Engineer: The target is a DUF806 family protein from Weissella, with this sequence: MSLLKEAKNLVRANANWAKTVYLNVVDVKQLDSNETSILIRNSTSSPTDYGSNQFHTYQGSIQVQIFLGLHASFDLEEKLIELLKVFNQEGWRILDTKPAIPDPDTHQLTATILVSKTKEAF

The starting minibinder has this sequence: MSLLDRLLRFLSGRSRYSVAAFEEYLKNASSYSSQVALAFAAEYYALFLEKKDKRGAIRFFRRLLEIVKDDPERRRDVRRLLREIERSQ

In silico complex, binder last:
């Protein structure tokens, strides 16, 4: 299973406070700012653990971006911490978290986390 | 570290909003999540650091205190920044 699909499954199972989960791309101008949405996409991946002209593992990273609905009744930071714990429990490393920043046009808070996992390669 | 402190570090004294944008926010702010107010607090504080309009900043932050009145944690953070503005030169 790809890292992208694995991350999607974790987010869908654990982020019921988000109405929609998008993969790879979304037209941000088409988002409904009254609803919470999540975008998941690949960030980087590279081979690791080289030996004998081969690599044995590779590290991939996934960006998870949250677009908070303007009327959300839940605390975004609280939900982000919960989601980060799920990723950590499933063997993902938390590489970075960026603070929620309002979009100048919609006022919608947008938060970003970056997670990574090492996989065995063939 | 609080969300507000992380936002302030990210902005590094540079607001992305004009004064007009802050007034537009205030027109609808009571219907929005209090979390949005905290982001605008960070943005206005960054504007205050740049423009040094003490009276304008005090007025804005007093309005923000009303918007976050039912959220004690965010109210404390907004009040902390207001006190810093009031003590500034």
């Amino acid at each position: 299973m790809s890292l992208l699909k694995e991350a999607k499954n974790l987010v869908r199972a654990n982020a019921n406070w988000a109405k929609t989960v998008y993969l790879n791309v979304v037209d941000v101008k088409q988002l409904d700012s009254n609803e919470t949405s999540i975008l998941i996409r690949n960030s980087t991946s590279s081979p690791t653990d080289y030996g004998s002209n081969q690599f044995h593992t590779y590290q991939g990273s996934i960006q998870v971006q949250i677009f908070l609905g303007l009327h959300a009744s839940f605390d975004l930071e609280e939900k982000l911490i919960e989601l980060l714990k799920v990723f950590n429990q499933e063997g993902w490393r938390i590489l970075d978290t960026k603070p929620a920043i309002p979009d100048p046009d919609t006022h919608q808070l947008t938060a970003t986390i970056l997670v990574s996992k090492t996989k065995e390669a063939f | 570290m609080s969300l507000l402190d992380r936002l302030l570090r990210f902005l590094s004294g540079r607001s992305r909003y004009s004064v007009a944008a802050f007034e537009e926010y205030l027109k609808n702010a009571s219907s929005y999540s209090s979390q949005v107010a905290l982001a605008f607090a960070a943005e206005y504080y960054a504007l205050f650091l740049e423009k040094k309009d003490k009276r304008g900043a005090i007025r804005f932050f007093r309005r923000l205190l009303e918007i976050v009145k039912d959220d004690p944690e965010r109210r404390r953070d907004v009040r902390r920044l207001l006190r810093e503005i009031e003590r500034s030169q």

Analyst: All structures and outcomes here are computed rather than measured, with each substitution's effect inferred from how a predictive model scores the interface.

Engineer: The first trial is Gln35Asn, in the binder's third helix. What happens?

Analyst: Predicted binding is much weaker. Gln35 rests against the target's Leu68 and Asp75 and hydrogen-bonds to the backbone of its Phe74 and Leu76. With asparagine, the binder has no reliable placement. The amide is retained on a side chain one carbon shorter, so it may fall short of those backbone groups. The starting design remains the template.

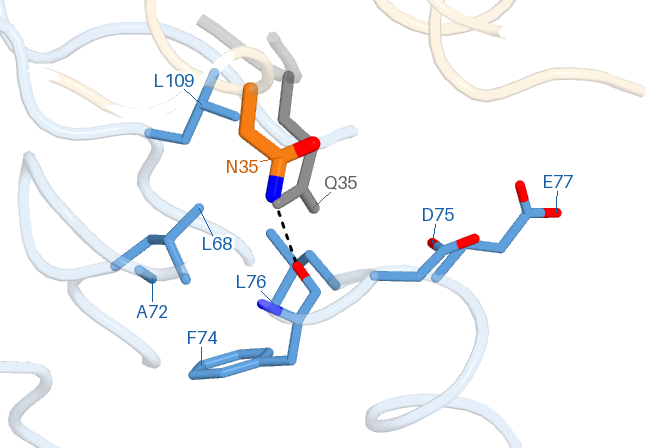
Gln35Asn is shown with the old side chain in gray, the new one in orange, and target residues including Leu68, Phe74 and Leu76 in blue. Only one of the repeated predictions is pictured each time, with dashes for its possible hydrogen bonds; some don't hold up in repeat predictions, and the text doesn't count them.

Engineer: What about Ala39Met, a turn further along that helix?

Analyst: It is inferior by the score and is not kept. Ala39 lies against the target's Pro102, while the methionine variant cannot be positioned with confidence. Alanine lets a helix approach its partner closely, and there may be too little room for a long side chain.

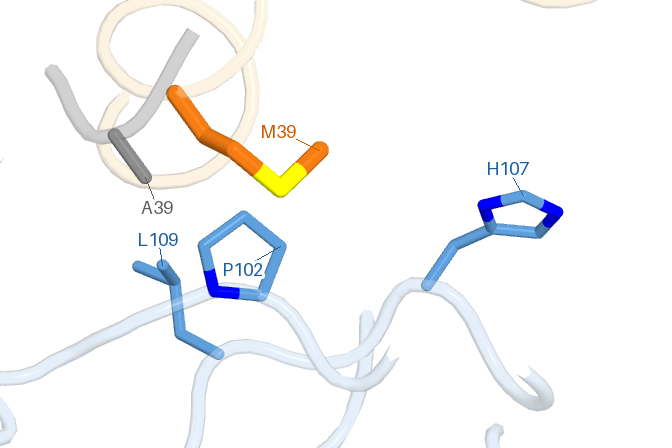
Ala39Met is shown with the target's Pro102, His107 and Leu109.

Engineer: How does Phe10Trp fare in the binder's first helix?

Analyst: Predicted binding is about the same, so the template keeps phenylalanine. Both rings lie against the target's Pro99 and Ile101. This nonpolar patch seems to accept either aromatic side chain, and the larger one finds no new partner.

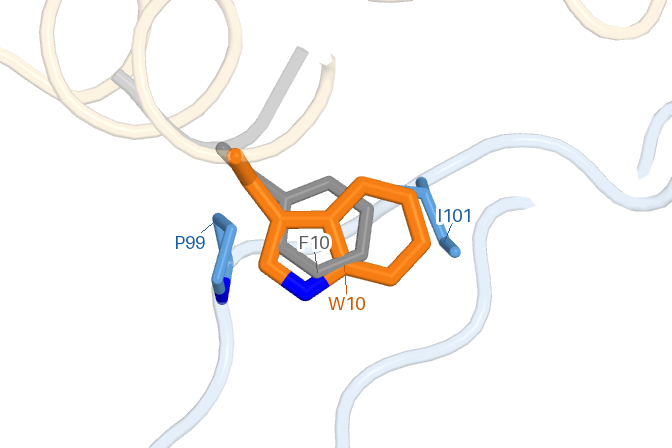
Phe10Trp appears beside the target's Pro99 and Ile101.

Engineer: And Ser33Tyr, in the loop before the binder's third helix?

Analyst: It is predicted to destabilize the complex severely, and serine stays. Ser33 makes a backbone-to-backbone hydrogen bond with the target's Leu70 and also bonds to the backbone of its Ala72. The tyrosine variant yields no trustworthy arrangement. A bulky ring probably prevents the close approach that these bonds require.

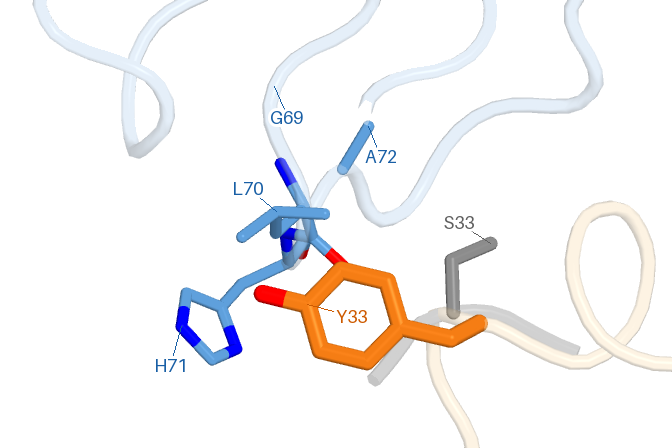
Ser33Tyr is overlaid on the template's pose, near the target's Leu70, His71 and Ala72.

Engineer: What does Gln35Phe do to the binder?

Analyst: It is far inferior by the score and is dropped. Phenylalanine has no side-chain group that can replace glutamine's hydrogen bonds to the target backbone at Phe74 and Leu76. That is a plausible cause, though the variant's position is too uncertain to read new contacts from.

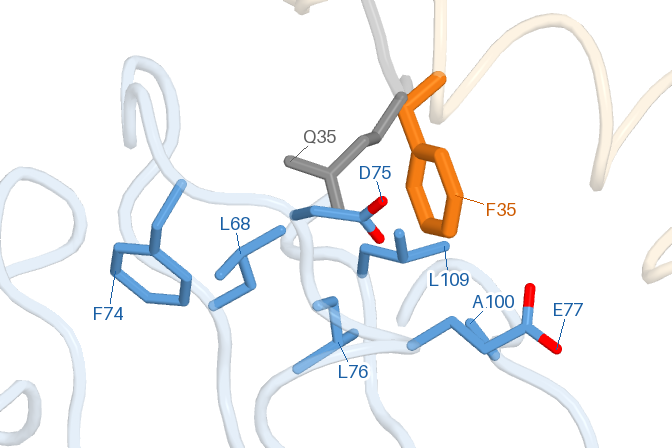
Gln35Phe is shown among target residues including Leu68, Phe74, Asp75 and Leu76.

Engineer: What comes of Ser31His, in the binder's second helix?

Analyst: It is predicted to weaken binding, so the template is unchanged. Ser31 hydrogen-bonds through its backbone to the target's His71, and the variant has no dependable bound structure. Histidine has the same backbone atoms, so the lost bond is not an obvious consequence. Its ring may crowd the site or alter the local shape.

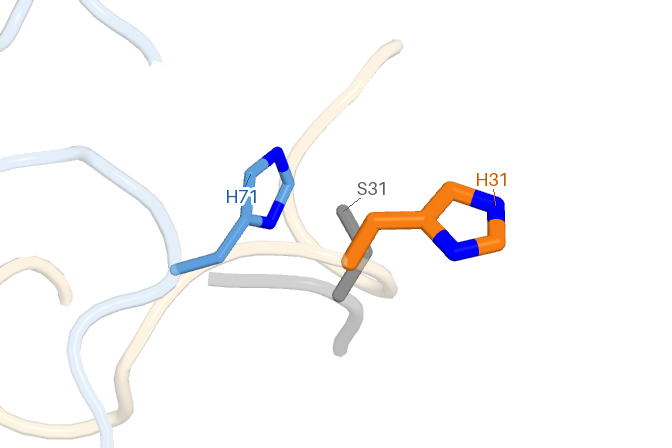
Ser31His appears next to the target's His71.

Engineer: How about Leu64Ile, in the binder's fourth helix?

Analyst: Predicted binding is much stronger, and this variant becomes the template. Neither leucine nor isoleucine makes consistent contact with the target, but elsewhere the binder's Tyr25 now settles against the target's His107. Moving the side chain's branch point may adjust how the binder's helices fit together, although the contacts do not establish why the effect is so large.

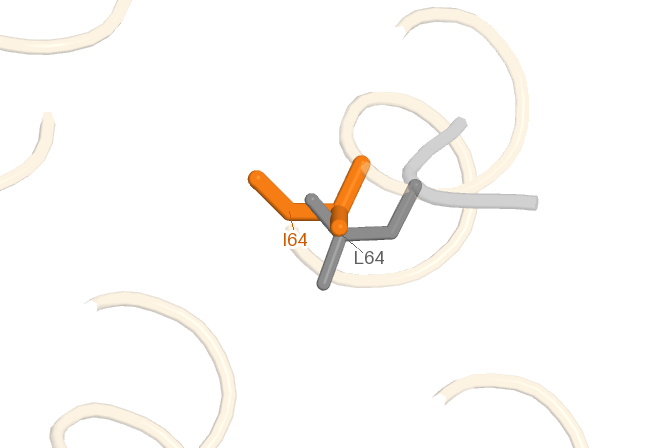
Leu64Ile is shown with no target residue near enough to be drawn.

Engineer: With Ile64 in place, what does Val36Ile do in the binder's third helix?

Analyst: It is superior by the score and is carried forward. Valine touches the target's Leu109, whereas isoleucine reaches both Leu109 and Leu70. The extra carbon probably fills the space between these leucines more fully. The binder's Tyr32 also gains a hydrogen bond to the target's His107, which may contribute.

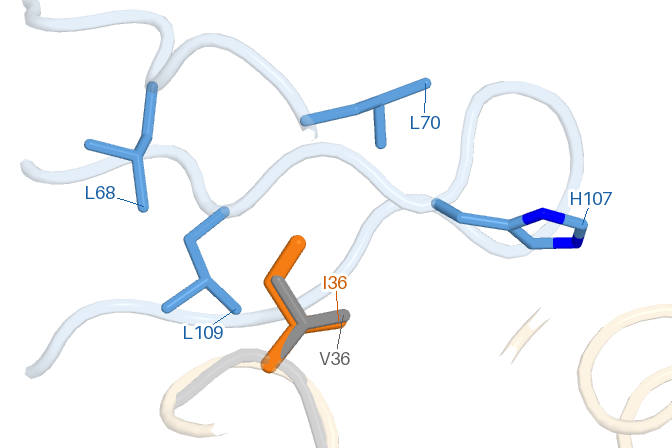
Val36Ile is shown with the target's Leu68, Leu70, His107 and Leu109.

Engineer: And Ile36Tyr at that same position?

Analyst: It is about level by the score, so Ile36 stays. Tyrosine keeps the contacts with the target's Leu70 and Leu109, extends to Leu68, Gly69 and Gln108, and hydrogen-bonds to the backbone of Leu68 and Leu109. The binder's Phe10, Arg16 and Tyr17 gain contacts too. However, its Tyr25 and Tyr32 both lose their hold on the target's His107, so the gains and losses may cancel.

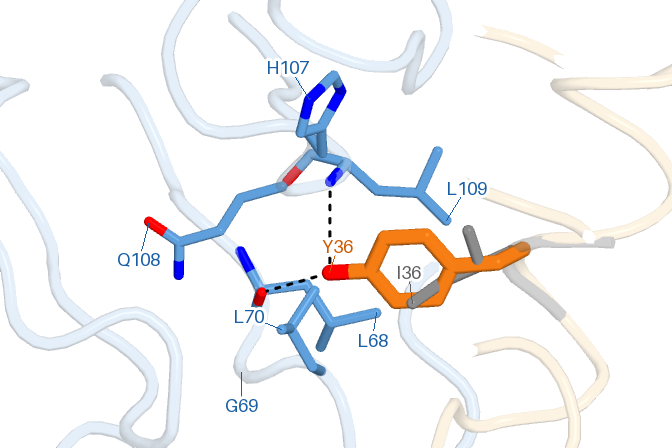
Ile36Tyr appears among target residues including Leu68, Leu70, Gln108 and Leu109.

Engineer: What is the effect of Tyr17Arg, in the loop after the binder's first helix?

Analyst: It is predicted to weaken binding greatly and is set aside. Tyr17 lies against the target's Pro102 and Pro104 and hydrogen-bonds to the Pro102 backbone, while arginine only grazes Asp103 and Pro104. The binder's Gln35 gains contact with the target's Asp75, but its first helix loses contacts: Leu3 with the target's Glu77, and Leu7 and Phe10 with Pro99. Aromatic rings fit well against prolines, and this one may help seat the neighboring helix.

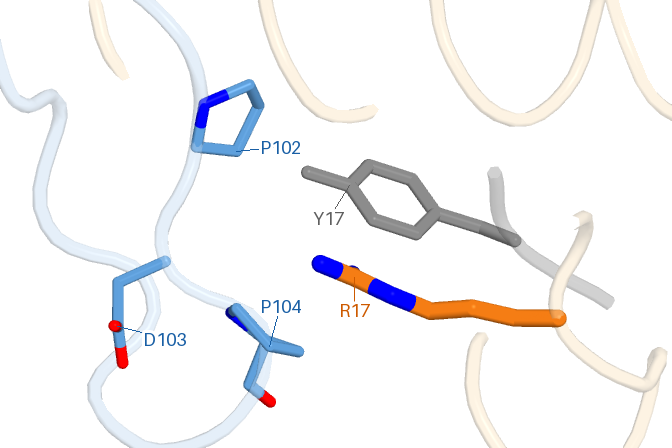
Tyr17Arg is shown beside the target's Pro102, Asp103 and Pro104.

Engineer: How does the binder respond to Gln35Tyr?

Analyst: Predicted binding is far weaker, and glutamine is retained. In the template, Gln35 touches the target's Leu68 and bonds to the backbone of Phe74 and Leu76, but with tyrosine no convincing complex emerges. Its hydroxyl can form hydrogen bonds, yet at the end of a rigid ring it presumably cannot match the amide's geometry.

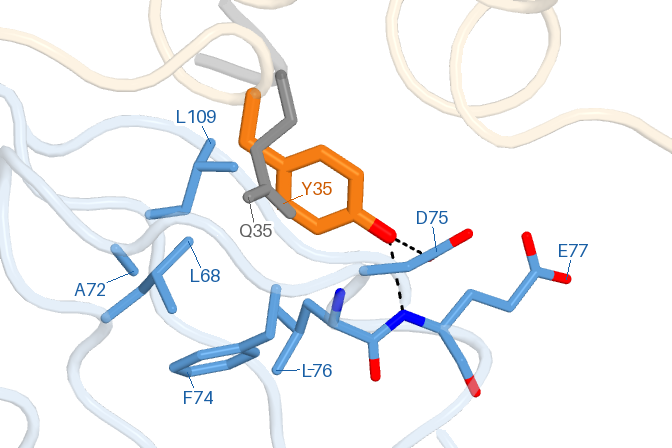
Gln35Tyr appears with target residues including Leu68, Phe74 and Leu76.

Engineer: What about reversing a charge with Glu24Arg, in the binder's second helix?

Analyst: The predicted stability of the complex is essentially unchanged, and so the template stands. Glutamate only brushes the target's His107, while arginine forms a salt bridge with its Asp105. Pairing charges means giving up some of their contact with water, which may be why the new bridge brings no clear benefit.

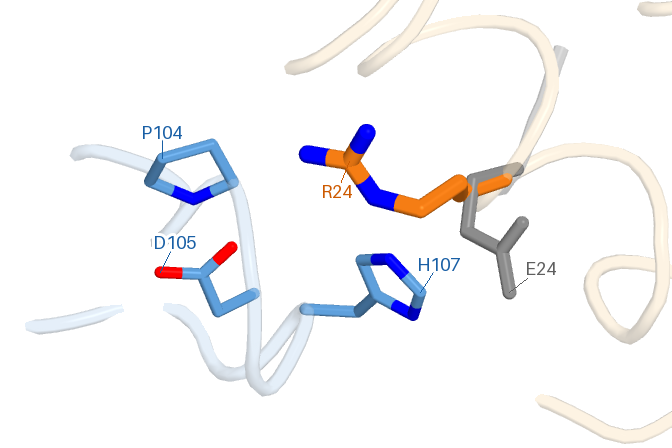
Glu24Arg is shown near the target's Pro104, Asp105 and His107.

Engineer: And removing that charge with Glu24Ala?

Analyst: It is comparable by the score, and Glu24 remains. Alanine, like glutamate, makes only glancing contact with the target's His107. Since negative, positive and small neutral side chains fare alike, this position seems to contribute little.

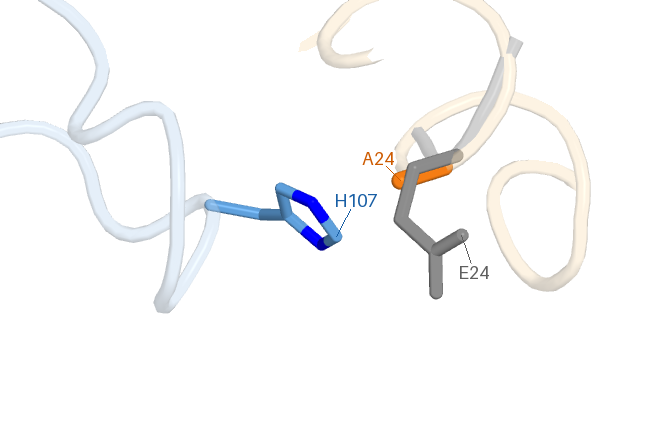
Glu24Ala appears beside the target's His107.

Engineer: What happens with Phe40Ile, in the binder's third helix?

Analyst: It is predicted to stabilize the complex and joins Ile36 and Ile64 in the template. Phenylalanine touches the target's Pro102 and His107, while isoleucine keeps only Pro102. The binder's Tyr17 now contacts the target's Asp103, shifts its hydrogen bond from the Pro102 backbone to that of Asp103, and bonds to His107. Meanwhile, the binder's Tyr32 loses its bond to His107, and its Ser33 loses contact with the target's His71. The smaller side chain may leave room for Tyr17 and His107 to pair more favorably.

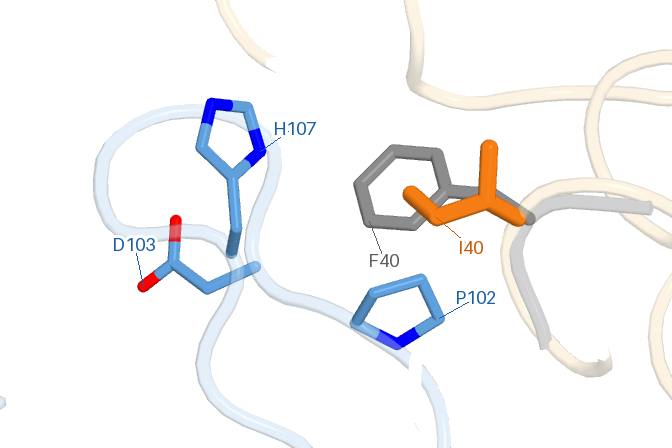
Phe40Ile is shown with the target's Pro102, Asp103 and His107.

Engineer: On this template, how does Ile36His do?

Analyst: It is inferior by the score, so isoleucine is kept. Histidine still touches the target's Leu70 and Leu109 and adds Leu68, but the binder's Ser33 loses its hydrogen bond to the target's Ala72 backbone. Size alone is an unlikely cause, since tyrosine is tolerated on an earlier template. Histidine may suffer from placing a polar ring among leucines without the backbone hydrogen bonds that tyrosine makes.

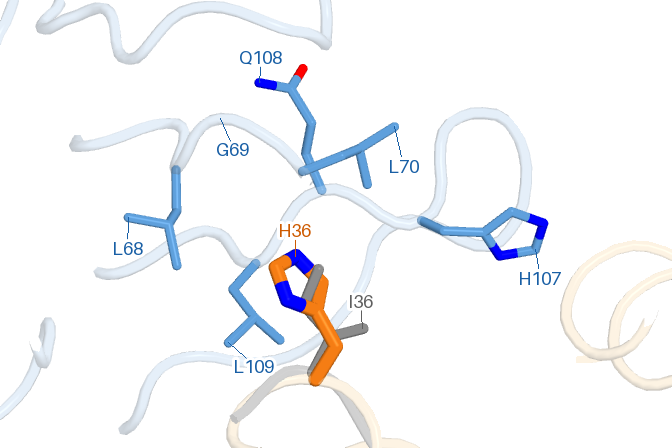
Ile36His appears among target residues including Leu68, Leu70 and Leu109.

Engineer: What does Tyr25Leu do in the binder's second helix?

Analyst: It is predicted to destabilize the complex greatly and is not adopted. Tyr25 rests against the target's His107, and with leucine the binder's placement becomes uncertain. Leucine is hydrophobic but shorter and not flat, which suggests that tyrosine's ring or reach matters here.

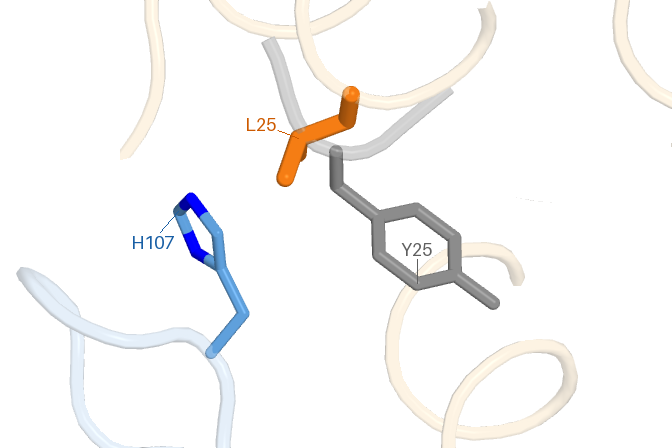
Tyr25Leu is shown next to the target's His107.

Engineer: And Ala21Val, a turn earlier in that helix?

Analyst: Predicted binding is weaker, and alanine stays. Ala21 lightly brushes the target's Pro104 and His107, while valine sits more firmly against Pro104. The contacts alone do not explain the loss. Valine favors helices less than alanine does, and it may also crowd a close approach.

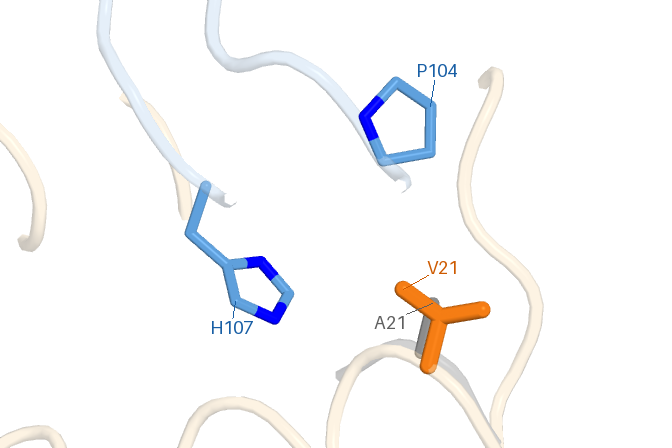
Ala21Val appears with the target's Pro104 and His107.

Engineer: How does Gln35Lys fare in the binder's third helix?

Analyst: It is far inferior by the score, leaving the template as it is. Glutamine bonds to the target backbone at Phe74 and Leu76, whereas the lysine variant cannot be reliably placed. An amide both donates and accepts hydrogen bonds, but lysine's charged tip only donates. Together with the asparagine, phenylalanine and tyrosine trials, this suggests that the site needs an amide at glutamine's reach.

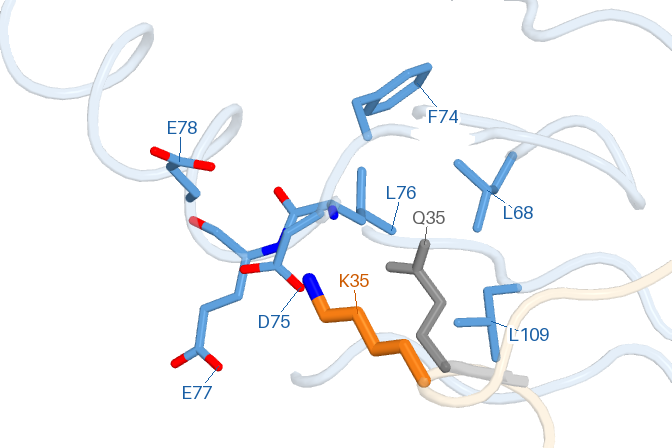
Gln35Lys is overlaid on the template's pose, among target residues including Phe74, Asp75, Leu76 and Glu77.

Engineer: What about Arg74Asn, in the binder's fifth helix?

Analyst: Predicted binding hardly changes, and the template keeps arginine. Arg74 forms a salt bridge with the target's Asp75, while asparagine has no persistent target contact. The binder's Tyr25 gains a hydrogen bond from its backbone to the target's His107. Either the bridge is worth little or the new bond offsets its loss.

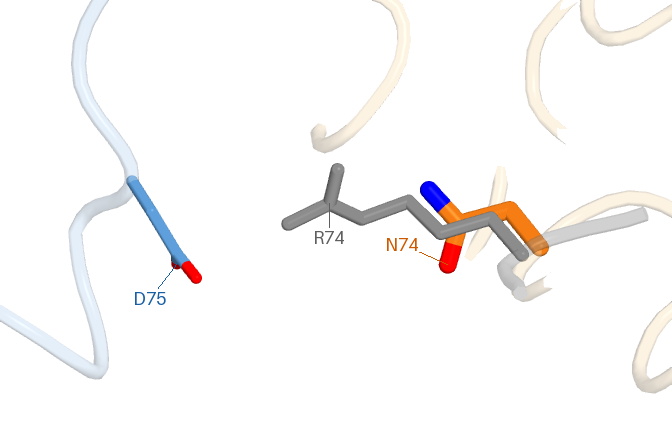
Arg74Asn is shown near the target's Asp75.

Engineer: Which design ranks highest overall?

Analyst: The one carrying Val36Ile, Phe40Ile and Leu64Ile. It is far superior to the start by the score, and its interface is predicted with confidence. Its sequence is: MSLLDRLLRFLSGRSRYSVAAFEEYLKNASSYSSQIALAIAAEYYALFLEKKDKRGAIRFFRRILEIVKDDPERRRDVRRLLREIERSQ

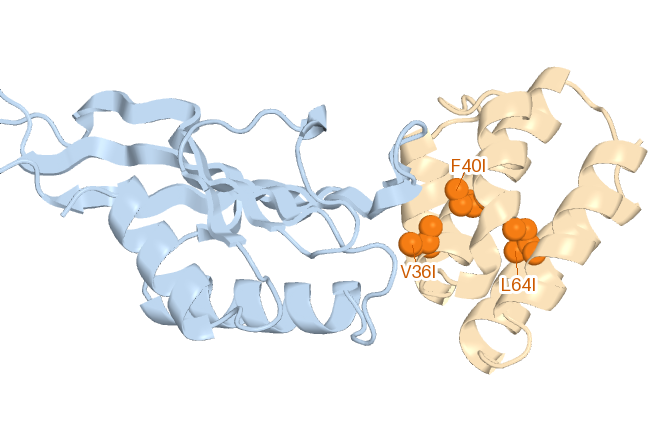
The whole final complex is shown with the target in pale blue, the binder in pale orange, and the side chains that differ from the start as orange spheres.

Engineer: What does this target want from a binder?

Analyst: The predictions favor closely fitted hydrogen bonds to the target backbone between Leu70 and Leu76, supplied by the binder's Ser33 and Gln35, with a small Ser31 alongside. They also favor tyrosines at binder positions 17 and 25, the first against the target's Pro102 and Pro104 and both against its His107.

For nonpolar packing, they favor isoleucine at binder position 36, against the target's Leu70 and Leu109, and at position 40, against its Pro102. Tyrosine is tolerated at position 36, and either phenylalanine or tryptophan at position 10 covers the target's Pro99 and Ile101. Away from the interface, isoleucine is strongly preferred to leucine at binder position 64, apparently through an indirect effect.

Salt bridges from binder positions 24 and 74 make little predicted difference. The substitutions to avoid, by these predictions, are those that put bulk in place of the binder's Ala21, Ser31, Ser33 or Ala39, bring histidine to position 36, remove the ring of Tyr17 or Tyr25, or alter the reach or amide of Gln35.